# Editing a minibinder against alkylmercury lyase

The target is alkylmercury lyase from Mycobacteriaceae, possibly a single domain of it.

Target sequence: MRVEILSSSDCPNAAAAHELLVDCLAVLGIDTAIVERVGPFPSPSVLIDGTDVMCPDQPPTGDFCRLDLPTRELIFAALRRAVAAES

Starting binder: SIHLKDAIRELEAVQNSGKSWQIKQRDTLQVVQKHIDIVAGLPMPEMYDNLMDAKKMVSKSKTEAEVRNLLIVILHNLNKMLRRAQ

Modelled complex:
Amino acid sequence: MRVEILSSSDCPNAAAAHELLVDCLAVLGIDTAIVERVGPFPSPSVLIDGTDVMCPDQPPTGDFCRLDLPTRELIFAALRRAVAAES
Amino acid sequence: SIHLKDAIRELEAVQNSGKSWQIKQRDTLQVVQKHIDIVAGLPMPEMYDNLMDAKKMVSKSKTEAEVRNLLIVILHNLNKMLRRAQ
């Protein structure tokens, strides 16, 4: 599976989302490197196999700091689906 | 844009008001709704969308930290829009 986090360099929320993602991977025992991309993205965006965990159908676009953060539950659900798909 | 500058000025006034977080929440929602109404008929979809998201998230807030952090991010986004417009 591919695990990515997209952020903008000045977004106040990026660090919290990164910490949450690291914790979720550790809890599930998933040994996958996080690909970190910094640029003009909706920040933070957690992608699992290219799919935004908060908005899998229509991910936002643009250069802004998201007002909401991905929850632990959304990240878990996305990671568990990706593990199952590799089986 | 004068609408971005006005929204930023008014939200900074709320942020710096020294009032309780509950009053700041109420005042933030009032400012946000005012500017939603102003820009709803204008070709400013990015500002409109940002303010609609702000309205949703601020109205759900239940702690001082949530209101404080949302004001920081809302102002950050409006300032980013203003910088691009200049």
């Amino acid at each position: 599976m591919r695990v990515e986090i997209l952020s903008s360099s000045d977004c106040p929320n990026a660090a919290a989302a990164h910490e949450l993602l690291v914790d979720c991977l550790a809890v599930l025992g998933i040994d996958t490197a996080i690909v970190e991309r910094v640029g003009p993205f909706p920040s933070p965006s957690v992608l699992i196999d290219g799919t935004d965990v908060m908005c899998p159908d229509q991910p936002p676009t643009g250069d802004f700091c998201r007002l909401d953060l991905p929850t632990r539950e959304l990240i878990f659900a996305a990671l568990r689906r990706a593990v199952a798909a590799e089986s | 844009s004068i609408h971005l500058k006005d929204a930023i000025r008014e939200l900074e006034a709320v942020q710096n008001s020294g009032k309780s977080w509950q009053i700041k929440q109420r005042d933030t929602l009032q400012v946000v709704q005012k500017h939603i109404d102003i820009v709803a008929g204008l070709p400013m979809p990015e500002m409109y969308d940002n303010l609609m998201d702000a309205k949703k998230m601020v109205s759900k807030s239940k702690t001082e930290a949530e209101v404080r952090n949302l004001l920081i991010v809302i102002l950050h986004n409006l300032n980013k829009m203003l910088r691009r417009a200049q």

All structures here are computer models, and the binding effects are predicted from them, not measured.

Round 1. Does changing the binder's Asp53 to Tyr and His76 to Gln damage the interface? Result: No, binding likely benefits. On helix 3, Asp53 only grazed target Leu67, whereas Tyr53 rests against it and hydrogen-bonds to its backbone and to target Asp68. On helix 4, Gln76 keeps the histidine's contact with target Asp10, adds a hydrogen bond to its backbone and reaches target Cys65. Either edit could account for the gain, and both enter the working design.

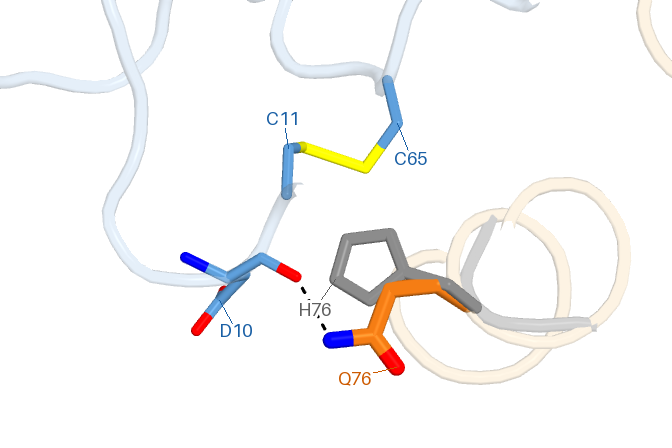
His76 to Gln, with the old side chain in gray, the new one in orange and target Asp10, Cys11 and Cys65 in blue. Each close-up shows one of several predicted models, with close polar atoms joined by dashes; only those that persist from model to model count as bonds in the text.

Round 2. What is the impact of Asn77 to Ile on binding strength? Result: Predicted strength falls sharply, and the model cannot place the binder reliably. Asn77, on helix 4, lies against target Cys65 and hydrogen-bonds to its backbone. Isoleucine's side chain cannot make that bond, which probably anchors the helix. Asn77 stays.

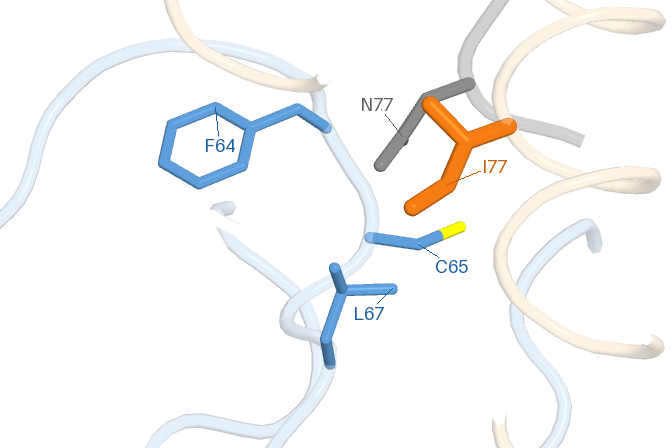
Asn77 to Ile beside target Phe64, Cys65 and Leu67.

Round 3. Is the Lys80 to Thr variant a poorer binder than the working design? Result: Yes, it is predicted to be far poorer. Lys80 extends from helix 4 to touch target Asp10, Cys11, Asp63 and Cys65, forming salt bridges with both aspartates. Short, uncharged threonine merely brushes Asp63, suggesting that this acidic site needs reach and positive charge. Lys80 stays.

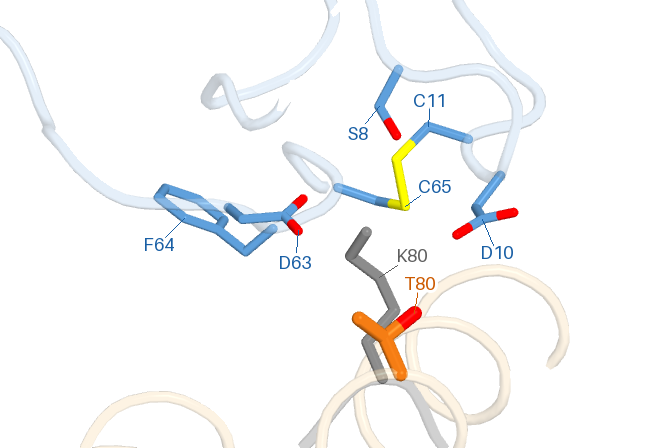
Lys80 to Thr among target Asp10, Cys11, Asp63 and Cys65.

Round 4. Do Met57 to Glu and Ile72 to Thr harm the interface? Result: No, binding likely improves. Like methionine, Glu57 on helix 3 contacts target Leu67 and Asp68, although it brings a negative charge close to the latter. Position 72 on helix 4 has no consistent contact before or after. Elsewhere, binder Tyr53 settles against target Asp68 and binder Asn69 gains a hydrogen bond to target Asn13, so the benefit may be indirect. Both edits are kept.

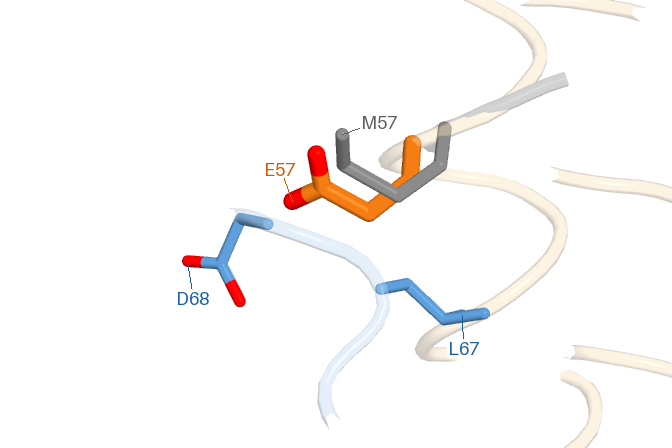
Met57 to Glu beside target Leu67 and Asp68.

Round 5. How do Ala54 to Gly and Leu70 to Ile affect binding strength? Result: Predicted strength drops steeply. Position 54 on helix 3 still skims target Leu67, and position 70 on helix 4 still rests on it. Binder Lys80 gains contact with target Phe64, but binder Tyr53 loses its own, along with hydrogen bonds to the target's Leu67 backbone and Asp68. Glycine's flexibility or isoleucine's different branching may unsettle the tyrosine. Neither edit is kept.

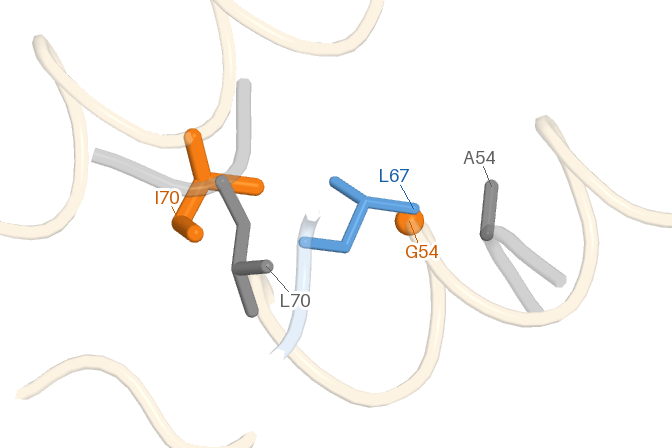
Leu70 to Ile and Ala54 to Gly around target Leu67.

Round 6. Does Asn50 to Leu give a poorer binder than the working design? Result: No, it is predicted to give a better one. Asn50 on helix 3 made no lasting contact, and Leu50 just reaches target Leu67. Leucine may extend the hydrophobic rim or steady the helix, but so faint a contact does not explain the gain by itself. The edit is carried forward.

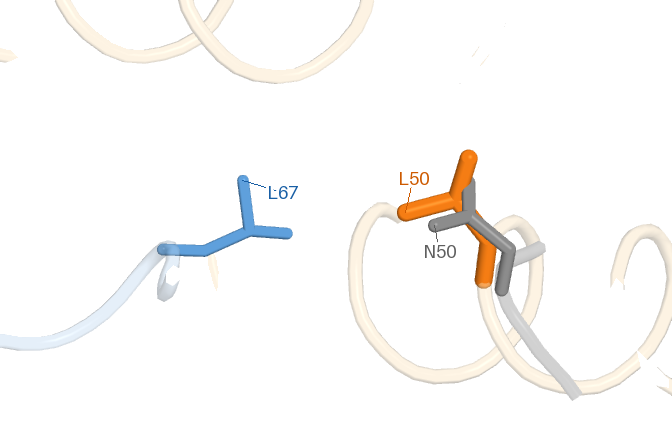
Asn50 to Leu near target Leu67.

Round 7. Do Leu70 to Trp and Val73 to Lys damage the interface? Result: Yes, binding likely suffers badly, and no dependable bound arrangement emerges. On helix 4, Leu70 meets target Leu67, while Val73 nestles among target Pro12, Cys65 and Leu67. A bulky ring or a buried charge could each disrupt this nonpolar patch. Both edits are dropped.

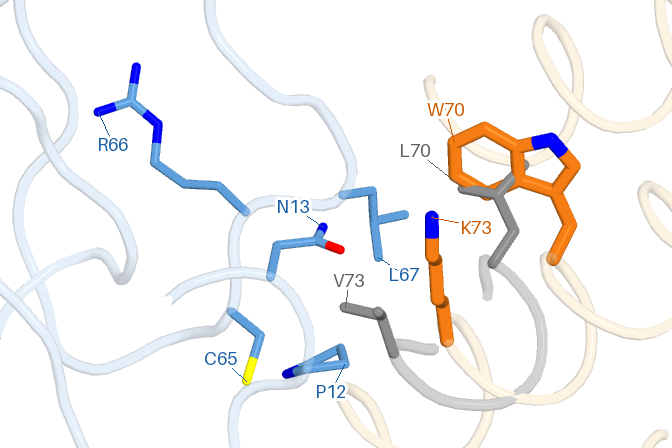
Val73 to Lys and Leu70 to Trp near target Pro12, Cys65 and Leu67.

Round 8. What do Val73 to Phe and Arg84 to His do to binding strength? Result: Predicted strength decreases greatly, with the binder's placement uncertain. Phenylalanine may overfill the valine's niche. Histidine, shorter and mostly neutral, is unlikely to preserve the salt bridge from Arg84 on helix 4 to target Asp63. This round cannot separate the two effects, and neither edit is kept.

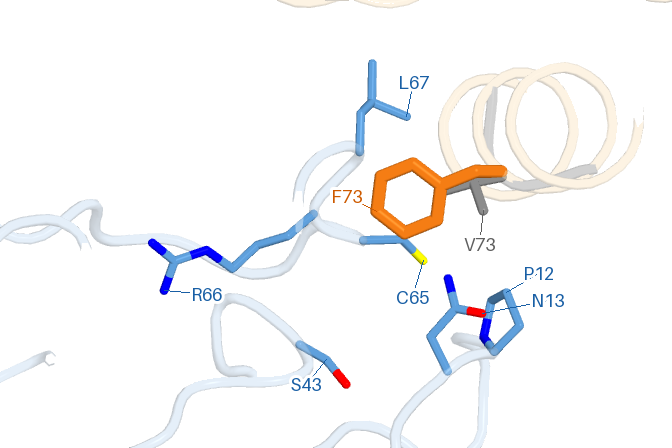
Val73 to Phe, with the variant laid onto the earlier design's pose, near target Pro12, Cys65 and Leu67.

Round 9. Is the variant with Leu50 to Ile and Lys80 to Tyr a poorer binder? Result: Yes, it is expected to be much poorer, and it has no convincing docked position. Leu50 had only a glancing contact with target Leu67. Tyrosine is the likelier cause, though it is not tested alone: like threonine, it cannot form the salt bridges to target Asp10 and Asp63. The working design is unchanged.

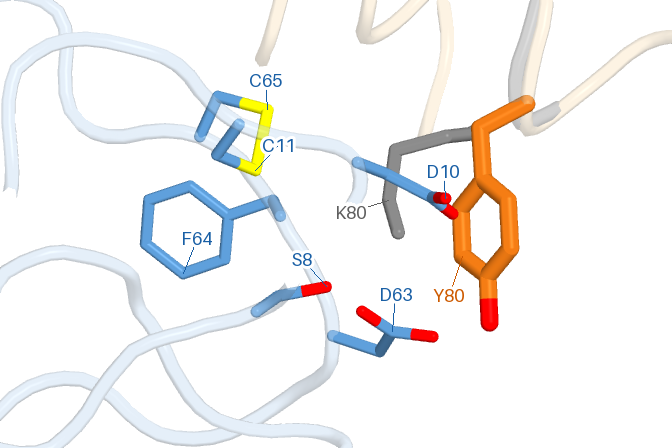
Lys80 to Tyr, with the variant laid onto the earlier design's pose, near target Asp10, Asp63 and Cys65.

Round 10. Do Tyr53 to Gln and Gln76 to His hurt the interface? Result: Yes, binding likely suffers heavily. Gln53 still touches target Leu67 but loses the tyrosine's hydrogen bonds to Leu67 and Asp68. His76 contacts target Asp10 and Pro12, giving up the Asp10 backbone bond and the Cys65 contact. Binder Lys80 also loses its salt bridge to Asp10. New packing by binder Leu50 and Thr72 apparently cannot offset these polar losses, and both edits are discarded.

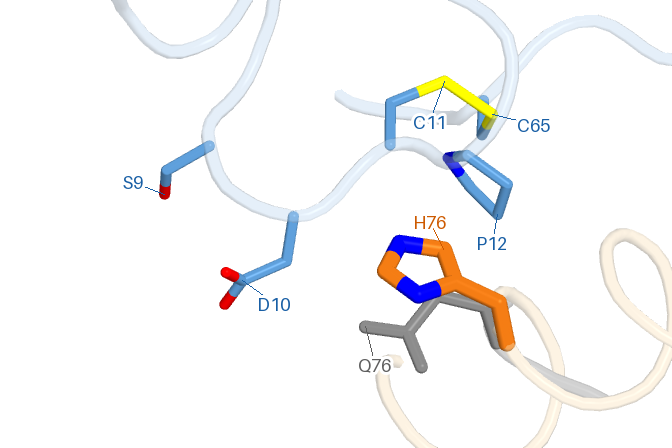
Gln76 to His beside target Asp10, Pro12 and Cys65.

Round 11. What is the impact of Ala40 to Lys and Asn77 to Asp? Result: Predicted binding weakens greatly, and the model finds no trustworthy fit. Ala40 on helix 2 has no regular target contact. Aspartate matches asparagine's shape but lacks its hydrogen-bond donor and adds negative charge near an acidic surface. That plausibly breaks the link to target Cys65, though Lys40 may also contribute. Neither edit is kept.

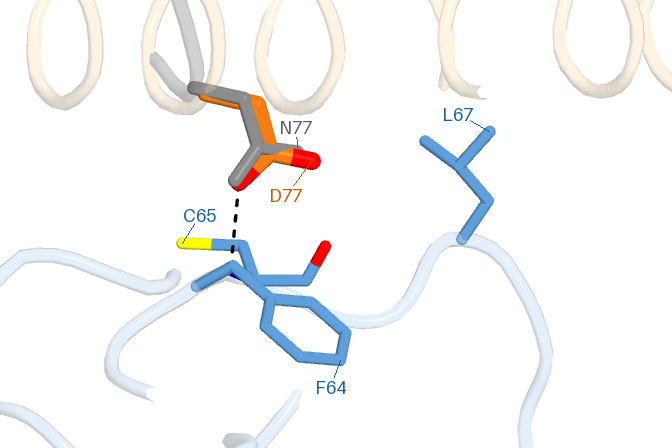
Asn77 to Asp beside target Phe64, Cys65 and Leu67.

Round 12. Do Val73 to Phe and Asn77 to Trp make a poorer binder? Result: Yes, a far poorer one is predicted. The binder adopts a different pose, in which neither new ring keeps hold of the target. Both original residues lay against target Cys65, where there seems to be too little room for such bulk. Both edits are dropped.

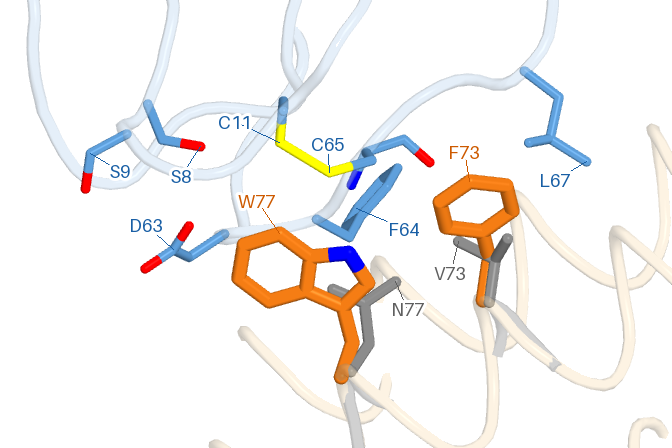
Val73 to Phe and Asn77 to Trp, with the old binder laid onto the variant's pose, near target Cys11, Cys65 and Leu67.

Round 13. Does Val73 to Phe alone damage the interface? Result: Yes, binding likely suffers severely, with no reliable placement. This edit is therefore enough to produce losses like those in rounds 8 and 12. Phenylalanine is hydrophobic like valine, so the space among target Pro12, Cys65 and Leu67 appears to select for size. Val73 stays.

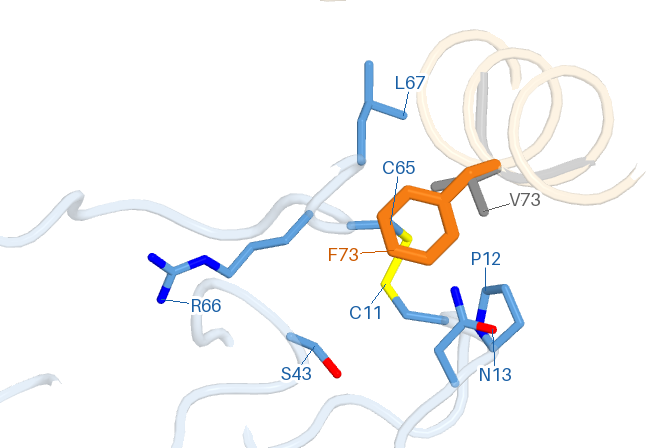
Val73 to Phe, with the variant laid onto the earlier design's pose, among target Pro12, Cys65 and Leu67.

Round 14. How does binding strength respond to Glu57 to Ser and Asn77 to Val? Result: It is predicted to plunge, leaving the bound geometry unresolved. Serine may be too short to reach target Leu67 and Asp68. Valine, like isoleucine in round 2, cannot hydrogen-bond through its side chain to target Cys65, which could be explanation enough. Neither edit is kept.

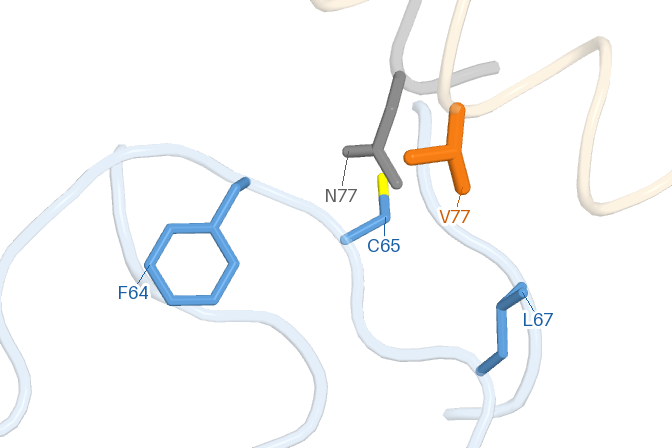
Asn77 to Val beside target Phe64, Cys65 and Leu67.

Round 15. Is the variant with Leu50 to Glu and Asn77 to Tyr poorer than the working design? Result: Yes, it is predicted to be much poorer, and it docks without confidence. Glu50 puts a charge near hydrophobic target Leu67. Tyrosine can donate a hydrogen bond, but probably from too far out to replace asparagine's bond to target Cys65. Either could be responsible, and both are discarded.

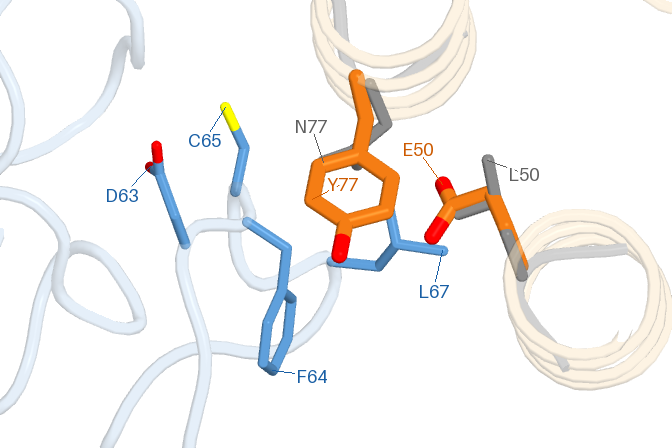
Asn77 to Tyr and Leu50 to Glu, with the variant laid onto the earlier design's pose, near target Asp63, Cys65 and Leu67.

Round 16. Does Glu57 to Arg damage the interface? Result: Yes, binding likely suffers, though less than in the other setbacks. Arg57 keeps contact with target Leu67 and Asp68, and turns the like-charge pairing with Asp68 into a salt bridge. However, binder Tyr53 loses its hydrogen bonds to the backbone of both residues, and binder Ile74 leaves Leu67. The larger side chain seems to disturb more than it adds, so Glu57 stays.

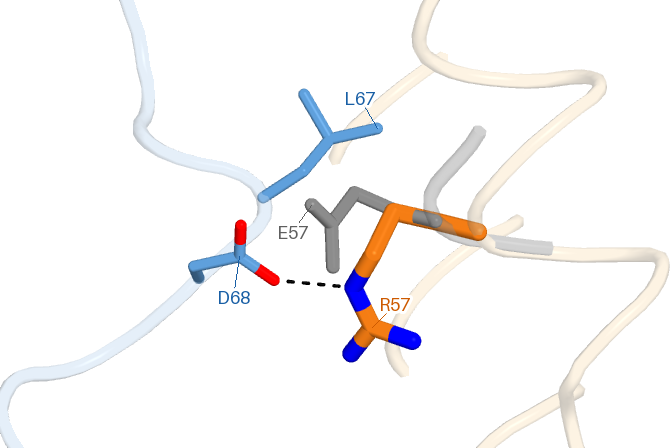
Glu57 to Arg beside target Leu67 and Asp68.

The best design is the one from round 6, carrying Asn50 to Leu, Asp53 to Tyr, Met57 to Glu, Ile72 to Thr and His76 to Gln. Its interface is modelled with confidence, and it is predicted to bind far better than the starting binder.

Final binder: SIHLKDAIRELEAVQNSGKSWQIKQRDTLQVVQKHIDIVAGLPMPEMYDLLMYAKKEVSKSKTEAEVRNLLTVILQNLNKMLRRAQ

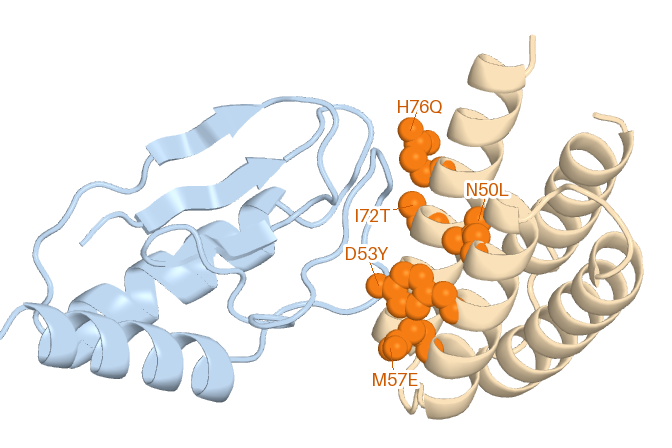
The whole final complex, with the target in pale blue, the binder in pale orange and the side chains that differ from the start as orange spheres.

The predictions favor a binder that grips this target's loops with helix 4, supported by helix 3. At the center, they favor a small hydrophobic residue at binder position 73 and asparagine at 77, bonded to the backbone of target Cys65. Target Asp10 and Asp63 call for long, positive side chains, chiefly binder Lys80, flanked by Arg83 and Arg84. Target Leu67 suits nonpolar cover from binder Leu70 and Ile74, with Leu50 at the edge. Binder Tyr53 and Gln76, favored as a pair, add hydrogen bonds to the target's backbone, while binder Asn69 bonds to target Asn13.

The predictions argue against bulk at binder position 73, replacing Asn77, and removing the positive charge at 80. They also discourage a salt bridge at 57 that comes at the cost of Tyr53's hydrogen bonds.